The target is a PilZ domain-containing protein from Gammaproteobacteria.

Target sequence: MEHRFGRRHDVQLTTRIHLDQSRPLVAFTRNISRHGLNLPLTHPDLEPHRMVEVTISDPGEEHHWRTRALVIHSSERKGTGLVLAKDLPEDFYRDVTGFGRRLQG

Starting nanobody (VHH), numbered sequentially along the chain: QVQLVESGGGLVQPGRSLRLSCAASGYTISGYAMAWYRQAPGKQRELVASILFNGSTRYADSVKGRFTISRDNGKNTVYLQMNSLKPEDTAVYYCNVILRDYWGQGTQVTVSS

Here is the predicted structure of the unmutated complex.
């Protein structure tokens, strides 16, 4: 559990990792926090210390958050951990995690 | 409000050592990745070393085995130990908070006979 980056939520959001001339890598997050996310993938260009640009989308694919991210770790067992340069927007984060949102109905 | 202040630069002979310090104020660095860059006259700024919050380090090939980046979170400070200095290490050295793009003013290192 990563206390430094807040509480993790097992939320699957479409995330695109933008690399140089390649098509973006696409995966669903394994979990997220306000400051970061974990993806169940590895790639030779996703080494620790690497800066990449990412786009995170809500489940409806109507809202997209684009920011730079730093690769903290990347391994087959743990996947790729990213720390975002800009935190997920508070309203977006609350909507996708259900935190602070009441159920309708 | 946020300040990064580099110190420890100077004029030294080849083969000598220097230790650079980067003291941060107005910002707690313990949860962030930090880097040292350098820029020689007429050249682009280049990454020298970086350190992640988990202690992982990375170095430019030109300084591997000679330079060591470290951090002291209790003093809110990042260091660059530079051993076996060469004339090609002559540059202004800058401290940087990677994800926030905060930069210091730089400290001059000159390696000359």
């Amino acid at each position: 559990m990563e206390h430094r980056f807040g509480r993790r939520h097992d939320v699957q959001l479409t995330t695109r990792i933008h690399l140089d001339q390649s098509r973006p890598l696409v995966a669903f997050t394994r979990n997220i926090s306000r400051h970061g996310l974990n993806l169940p993938l590895t790639h030779p260009d996703l080494e620790p210390h690497r800066m990449v640009e990412v786009t995170i989308s809500d489940p409806g694919e109507e809202h997209h958050w684009r920011t730079r991210a730093l690769v903290i770790h990347s391994s087959e067992r743990k996947g790729t951990g990213l720390v975002l340069a800009k935190d997920l927007p508070e309203d977006f984060y609350r909507d996708v995690t259900g935190f602070g949102r009441r159920l309708q109905g | 409000q946020v300040q990064l202040v580099e110190s420890g630069g100077g004029l030294v002979q080849p083969g000598r050592s220097l230790r650079l310090s980067c003291a941060a104020s107005g910002y707690t660095i313990s949860g962030y990745a930090m880097a040292w860059y350098r820029q020689a006259p007429g050249k682009q700024r280049e990454l020298v070393a970086s350190i992640l919050f988990n202690g992982s380090t990375r170095y430019a090939d030109s300084v591997k085995g000679r330079f060591t980046i470290s951090r002291d979170n209790g003093k809110n400070t990042v260091y660059l130990q530079m051993n076996s200095l060469k004339p090609e290490d002559t540059a202004v050295y800058y401290c940087n908070v990677i994800l926030r793009d905060y930069w210091g003013q730089g400290t001059q290192v000159t390696v000359s006979s």

Every structure and binding outcome here is a computed prediction, not a measurement.

## Trial 1: Positions 50 and 98

It seems that Ser50Tyr and Ile98Asp, placed together in the starting binder, are very unfavorable to predicted binding. In that design, our current lead, Ser50 in CDR2 hydrogen bonds to the target's His49, and Ile98 in CDR3 rests against the target's Met51. The variant has no reliable modelled pose. Tyrosine may crowd the histidine, or aspartate may be too polar for the methionine.

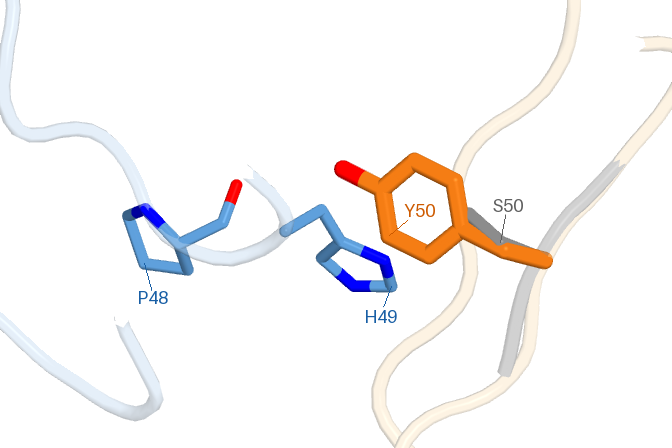
Ser50Tyr overlaid on the earlier pose near Pro48 and His49, with the old side chain gray, the new one orange and target residues blue. In every panel, a dashed line is a polar contact in that particular model; the text counts only contacts that most of the models share.

## Trial 2: Positions 30 and 100

With Ser30Gln and Arg100Met included, the binder is expected to fall far short of the current lead. Ser30 in CDR1 only grazes the target's Arg4, while Arg100 in CDR3 hydrogen bonds to the backbone of the target's Ala85. Methionine's side chain cannot donate that bond, a plausible cost, though there is no dependable pose to check.

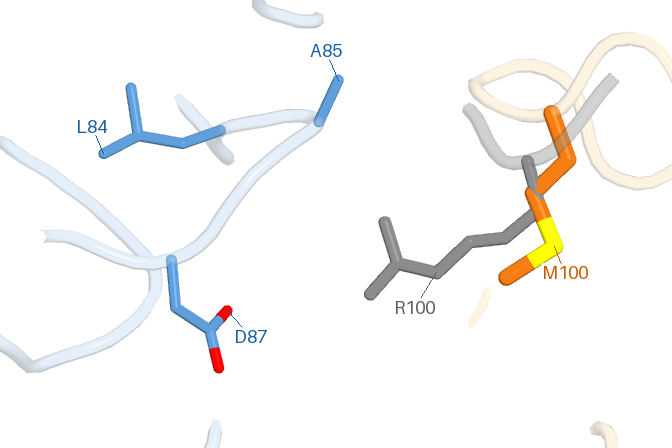
Arg100Met beside the target's Leu84, Ala85 and Asp87.

## Trial 3: Positions 58 and 99

I'd call Arg58Tyr with Leu99Ile a loser for predicted binding. Tyrosine in CDR2 lies against the target's His49, as arginine did. In CDR3, isoleucine keeps leucine's contacts with the target's Met51, Leu70, Val83 and Ala85, and adds Ala69 and Leu84. The contacts don't explain the decline, but they show that touching more residues need not mean a better fit.

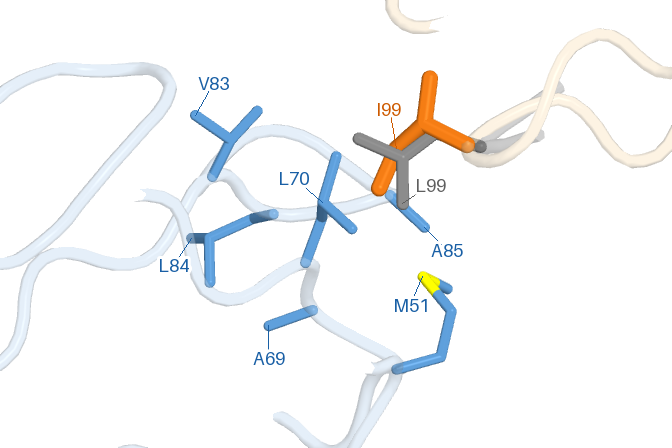
Leu99Ile among the target's Met51, Ala69, Leu70, Val83, Leu84 and Ala85.

## Trial 4: Positions 28 and 58

For modelled binding, the pairing of Thr28Ser and Arg58Lys is about neutral. Position 28 in CDR1 makes no lasting target contact with either side chain. Lys58 keeps the positive charge and the contact with the target's His49, and adds a salt bridge to Glu47. That brings no net gain, perhaps because water competes for the charges, and the starting design remains the current lead.

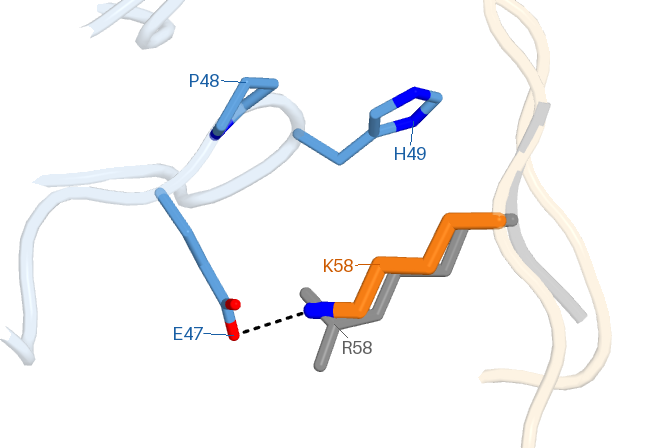
Arg58Lys near the target's Glu47, Pro48 and His49.

## Trial 5: Positions 53 and 98

All told, the Phe53Pro and Ile98Leu variant is predicted to bind much more weakly. Phe53 in CDR2 sits against the target's Arg4, Phe5 and Ile72, and Ile98 against Met51. No convincing pose emerges with the replacements. Leucine is the milder change, so I suspect proline, which removes an aromatic ring and constrains the loop, but neither is tested alone.

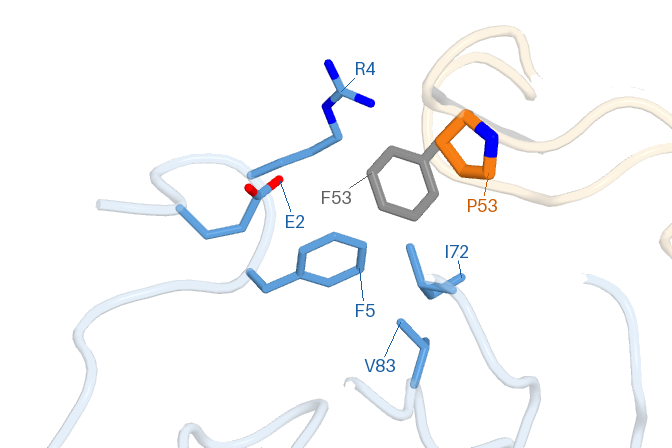
Phe53Pro overlaid on the earlier pose near the target's Arg4, Phe5 and Ile72.

## Trial 6: Positions 52 and 99

It seems that Leu52Pro and Leu99Tyr together are strongly unfavorable to predicted binding. Both leucines meet the target's Leu70, with Leu52 in CDR2 also reaching His49 and Ile72, and Leu99 reaching Met51, Val83 and Ala85. The variant cannot be placed with confidence. Proline may distort CDR2, and tyrosine may be too large for the hollow that leucine fills.

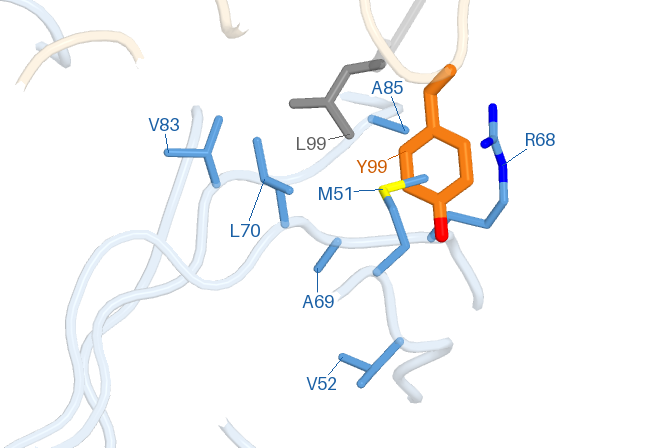
Leu99Tyr overlaid on the earlier pose near the target's Met51, Leu70, Val83 and Ala85.

## Trial 7: Another pair at 52 and 99

As long as Leu52Val and Leu99Asn are both included, the binder is expected to trail the current lead badly. Again the modelled pose is unreliable. Valine has less reach toward the target's Leu70 and Ile72, while asparagine brings a polar amide to the greasy surface around Leu70 and Val83. Either could weaken the hydrophobic packing.

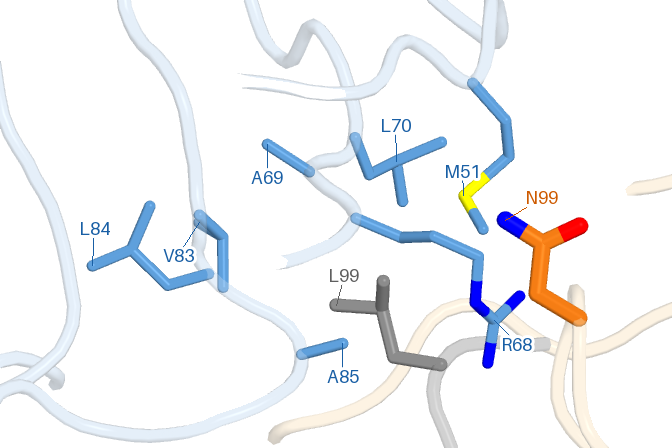
Leu99Asn overlaid on the earlier pose near the target's Met51, Leu70, Val83 and Ala85.

## Trial 8: Positions 52 and 54

I'd call Leu52Lys with Asn54Tyr a heavy loser for predicted binding. Lysine puts a charge where leucine met the target's Leu70 and Ile72, and tyrosine adds bulk where Asn54 in CDR2 only brushed Ile72. Burying a charge is a likely penalty, though with no trustworthy pose this remains an inference.

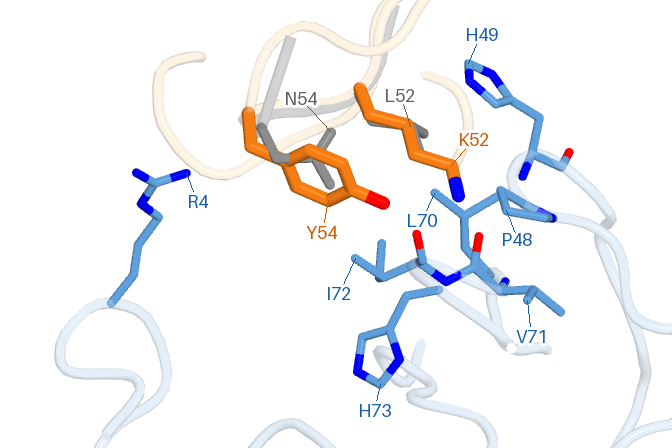
Leu52Lys and Asn54Tyr overlaid on the earlier pose near the target's His49, Leu70 and Ile72.

## Trial 9: Positions 58 and 98

For computed binding, the combination of Arg58Lys and Ile98Pro is beneficial, and it becomes the current lead. Lys58 stays against the target's His49, without trial 4's salt bridge. Pro98 keeps isoleucine's contact with the target's Met51 and gains a backbone hydrogen bond to Arg68.

Proline's ring may hold CDR3 in a shape that suits this bond. Lys58 was part of a neutral pair earlier, which points toward proline as the source of the gain without proving it.

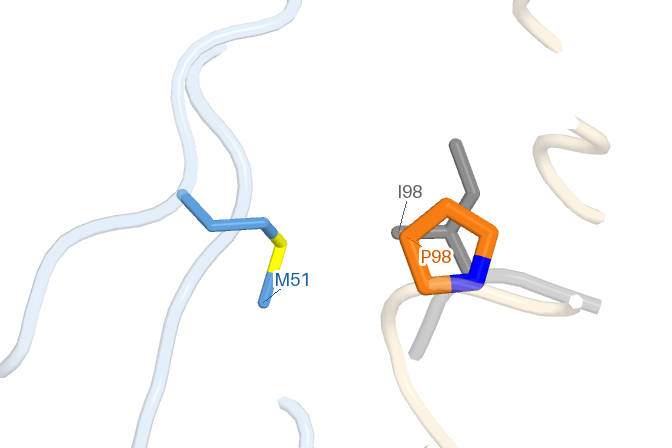
Ile98Pro beside the target's Met51.

## Trial 10: Positions 53 and 58

All told, the Phe53Trp and Lys58Tyr variant is predicted to bind far more weakly than the current lead. Phe53 in that lead touches the target's His3 and Ile72, and tryptophan adds Leu70. Tyr58 keeps the His49 contact and both touches and hydrogen bonds to the target's Glu47, while the binder's Asp101 settles against Arg68.

Meanwhile, the binder's Leu52 loses contact with Leu70. Tryptophan may be displacing its neighbor, though the contacts hardly explain so large a drop.

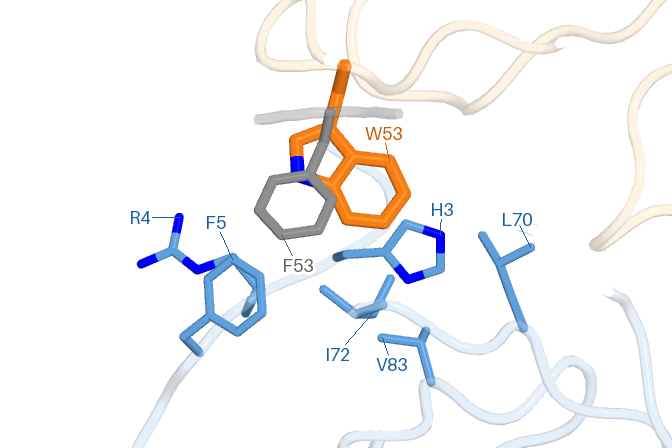
Phe53Trp near the target's His3, Leu70 and Ile72.

## Trial 11: Positions 31 and 52

It seems that Gly31Asn and Leu52Phe, placed in the current lead, are highly unfavorable to predicted binding. Gly31 in CDR1 only skims the target's Glu2, while Leu52 lies against His49, Leu70 and Ile72. The variant yields no credible pose. CDR1 may need glycine's small size or flexibility, or the new ring may not fit among these neighbors.

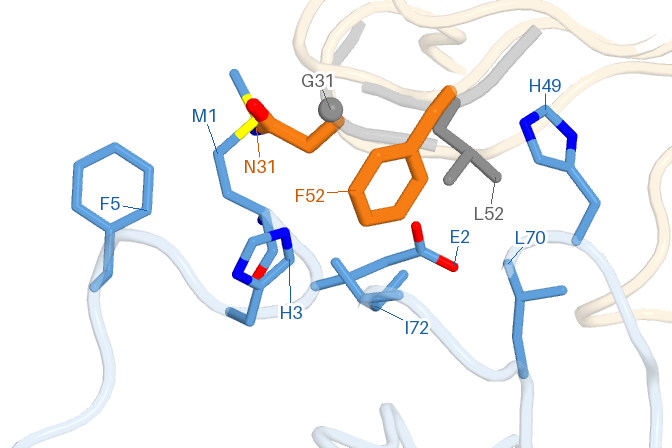
Leu52Phe and Gly31Asn overlaid on the earlier pose near the target's Glu2, His49, Leu70 and Ile72.

## Trial 12: Positions 30 and 56

With Ser30Leu and Ser56Glu included, the binder is expected to greatly underperform the current lead. Ser30 has no stable target contact, but Ser56 in CDR2 hydrogen bonds to the target's His49. Glutamate is longer and charged, and may be unable to reproduce that close bond. The pose is too uncertain to tell, and leucine could also contribute.

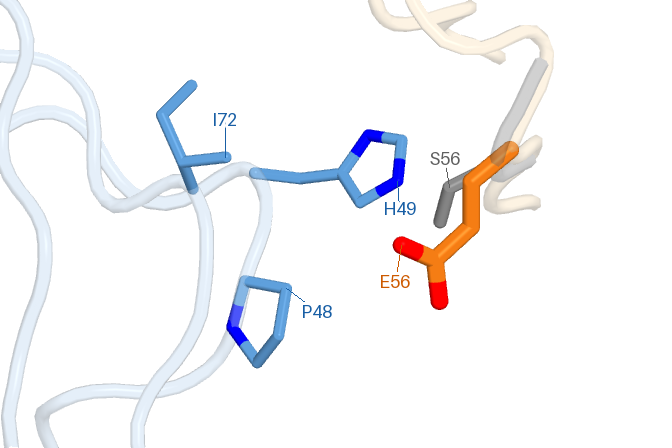
Ser56Glu near the target's Pro48, His49 and Ile72.

## Trial 13: Positions 32 and 101

I'd call Tyr32Trp with Asp101Asn a loser for modelled binding. Tyr32 in CDR1 leans on the target's Glu2, whereas tryptophan finds no consistent partner. Position 101 in CDR3 has only a glancing contact with the target's Arg68 before and after, but asparagine gives up a complementary charge. The binder's Pro98 also loses its contact with Met51, so the cost may come from a shift in CDR3.

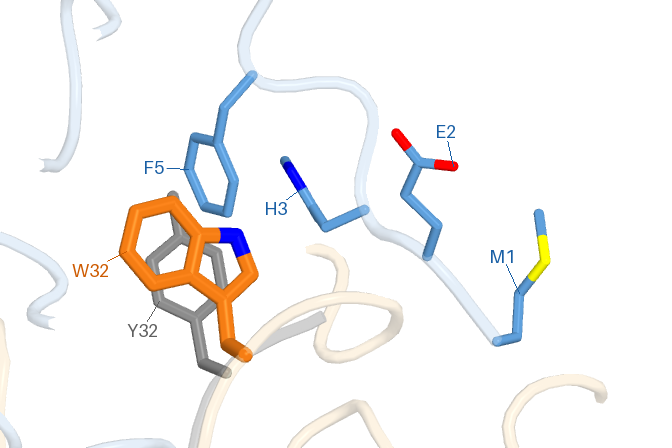
Tyr32Trp near the target's Met1, Glu2, His3 and Phe5.

## Trial 14: Positions 32 and 58

For predicted binding, Tyr32Asp with Lys58Tyr is beneficial, and both carry forward into the current lead. Asp32 gives up the contact with the target's Glu2, which therefore looks dispensable. Tyr58 lies against the target's His49, a reasonable partner for an aromatic ring, and the binder's Phe53 gains a contact with Val83.

The interface may have settled more snugly. Tyr58 also appeared in the losing pairs of trials 3 and 10, so it cannot take the credit alone.

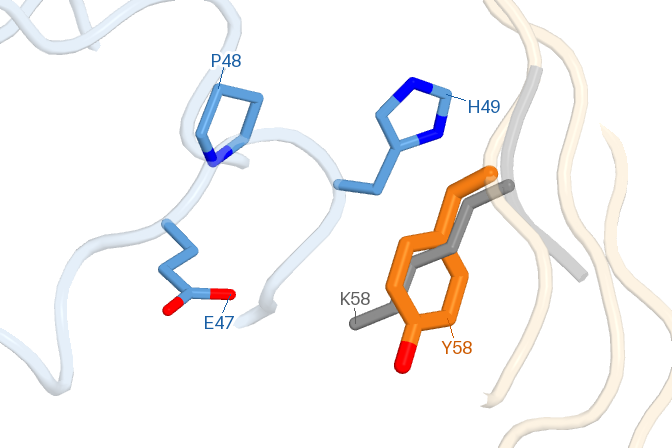
Lys58Tyr near the target's Glu47, Pro48 and His49.

## Trial 15: Positions 50 and 98 revisited

All told, the Ser50Tyr and Pro98Tyr variant is expected to bind much more weakly, and it has no well-defined pose. The replacements remove the serine that hydrogen bonds to the target's His49 and the proline that touches Met51 and bonds through its backbone to Arg68. Tyr50 has now appeared in two steep declines, suggesting limited room there, although position 98 changed both times.

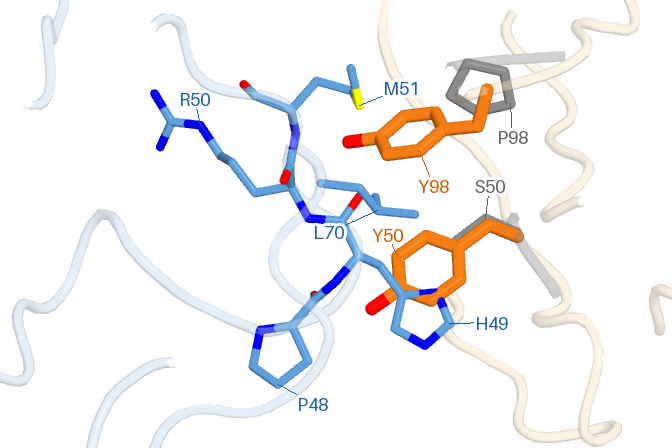
Pro98Tyr and Ser50Tyr overlaid on the earlier pose near the target's His49, Met51 and Leu70.

## Trial 16: Positions 52 and 53

It seems that Leu52Phe and Phe53Trp, placed together in the current lead, are favorable to predicted binding, and both are kept. Phe52 retains leucine's contacts with the target's His49, Leu70 and Ile72. Trp53 stays on Ile72 and trades Val83 for Met1. The binder's Ser50 now also nestles against His49, while Leu99 loses Met51.

Each replacement belonged to a sharply losing pair earlier, in trials 10 and 11. The larger rings may fit best side by side, or may depend on the other changes around them.

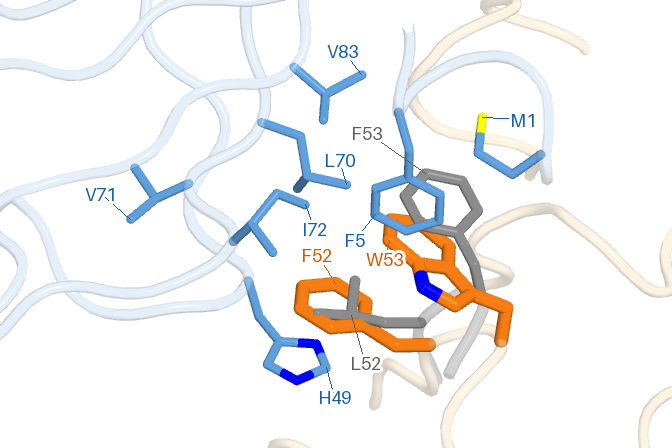
Leu52Phe and Phe53Trp near the target's Met1, His49, Leu70 and Ile72.

## What the predictions favor

The best design overall comes from trial 16 and is predicted to bind far better than the start, with a confidently modelled interface. It carries Tyr32Asp, Leu52Phe, Phe53Trp, Arg58Tyr and Ile98Pro.

Final sequence: QVQLVESGGGLVQPGRSLRLSCAASGYTISGDAMAWYRQAPGKQRELVASIFWNGSTYYADSVKGRFTISRDNGKNTVYLQMNSLKPEDTAVYYCNVPLRDYWGQGTQVTVSS

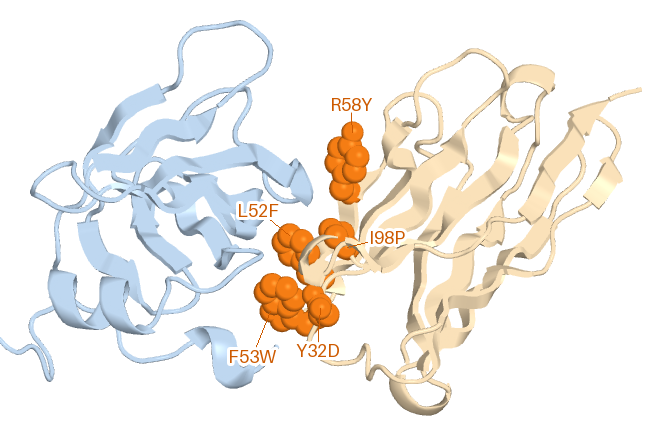
The whole final complex, with the target pale blue, the binder pale orange and side chains that differ from the start as orange spheres.

The predictions favor covering the target's hydrophobic strand surface with CDR2 and CDR3. The binder's Phe52 and Trp53 supply aromatic bulk over Ile72, Phe52 also covers Leu70, and Leu99 supplies a medium aliphatic side chain against Leu70, Val83 and Ala85. Around the target's His49, the favored arrangement is small hydrogen-bonding serines at 50 and 56, with tyrosine at 58.

In CDR3, proline at 98 suits the target's Met51 and Arg68, and Asp101 offers an opposite charge against Arg68. Arg100 is less settled, since it no longer bonds to Ala85 and ends up near the target's like-charged Arg4.

The predictions argue against proline, valine or lysine at 52, proline at 53, tyrosine at 50, glutamate at 56, aspartate or tyrosine at 98, and tyrosine, asparagine or even isoleucine at 99. Every replacement comes in a pair, so these warnings are provisional, and a side chain that fares poorly in one setting can suit another.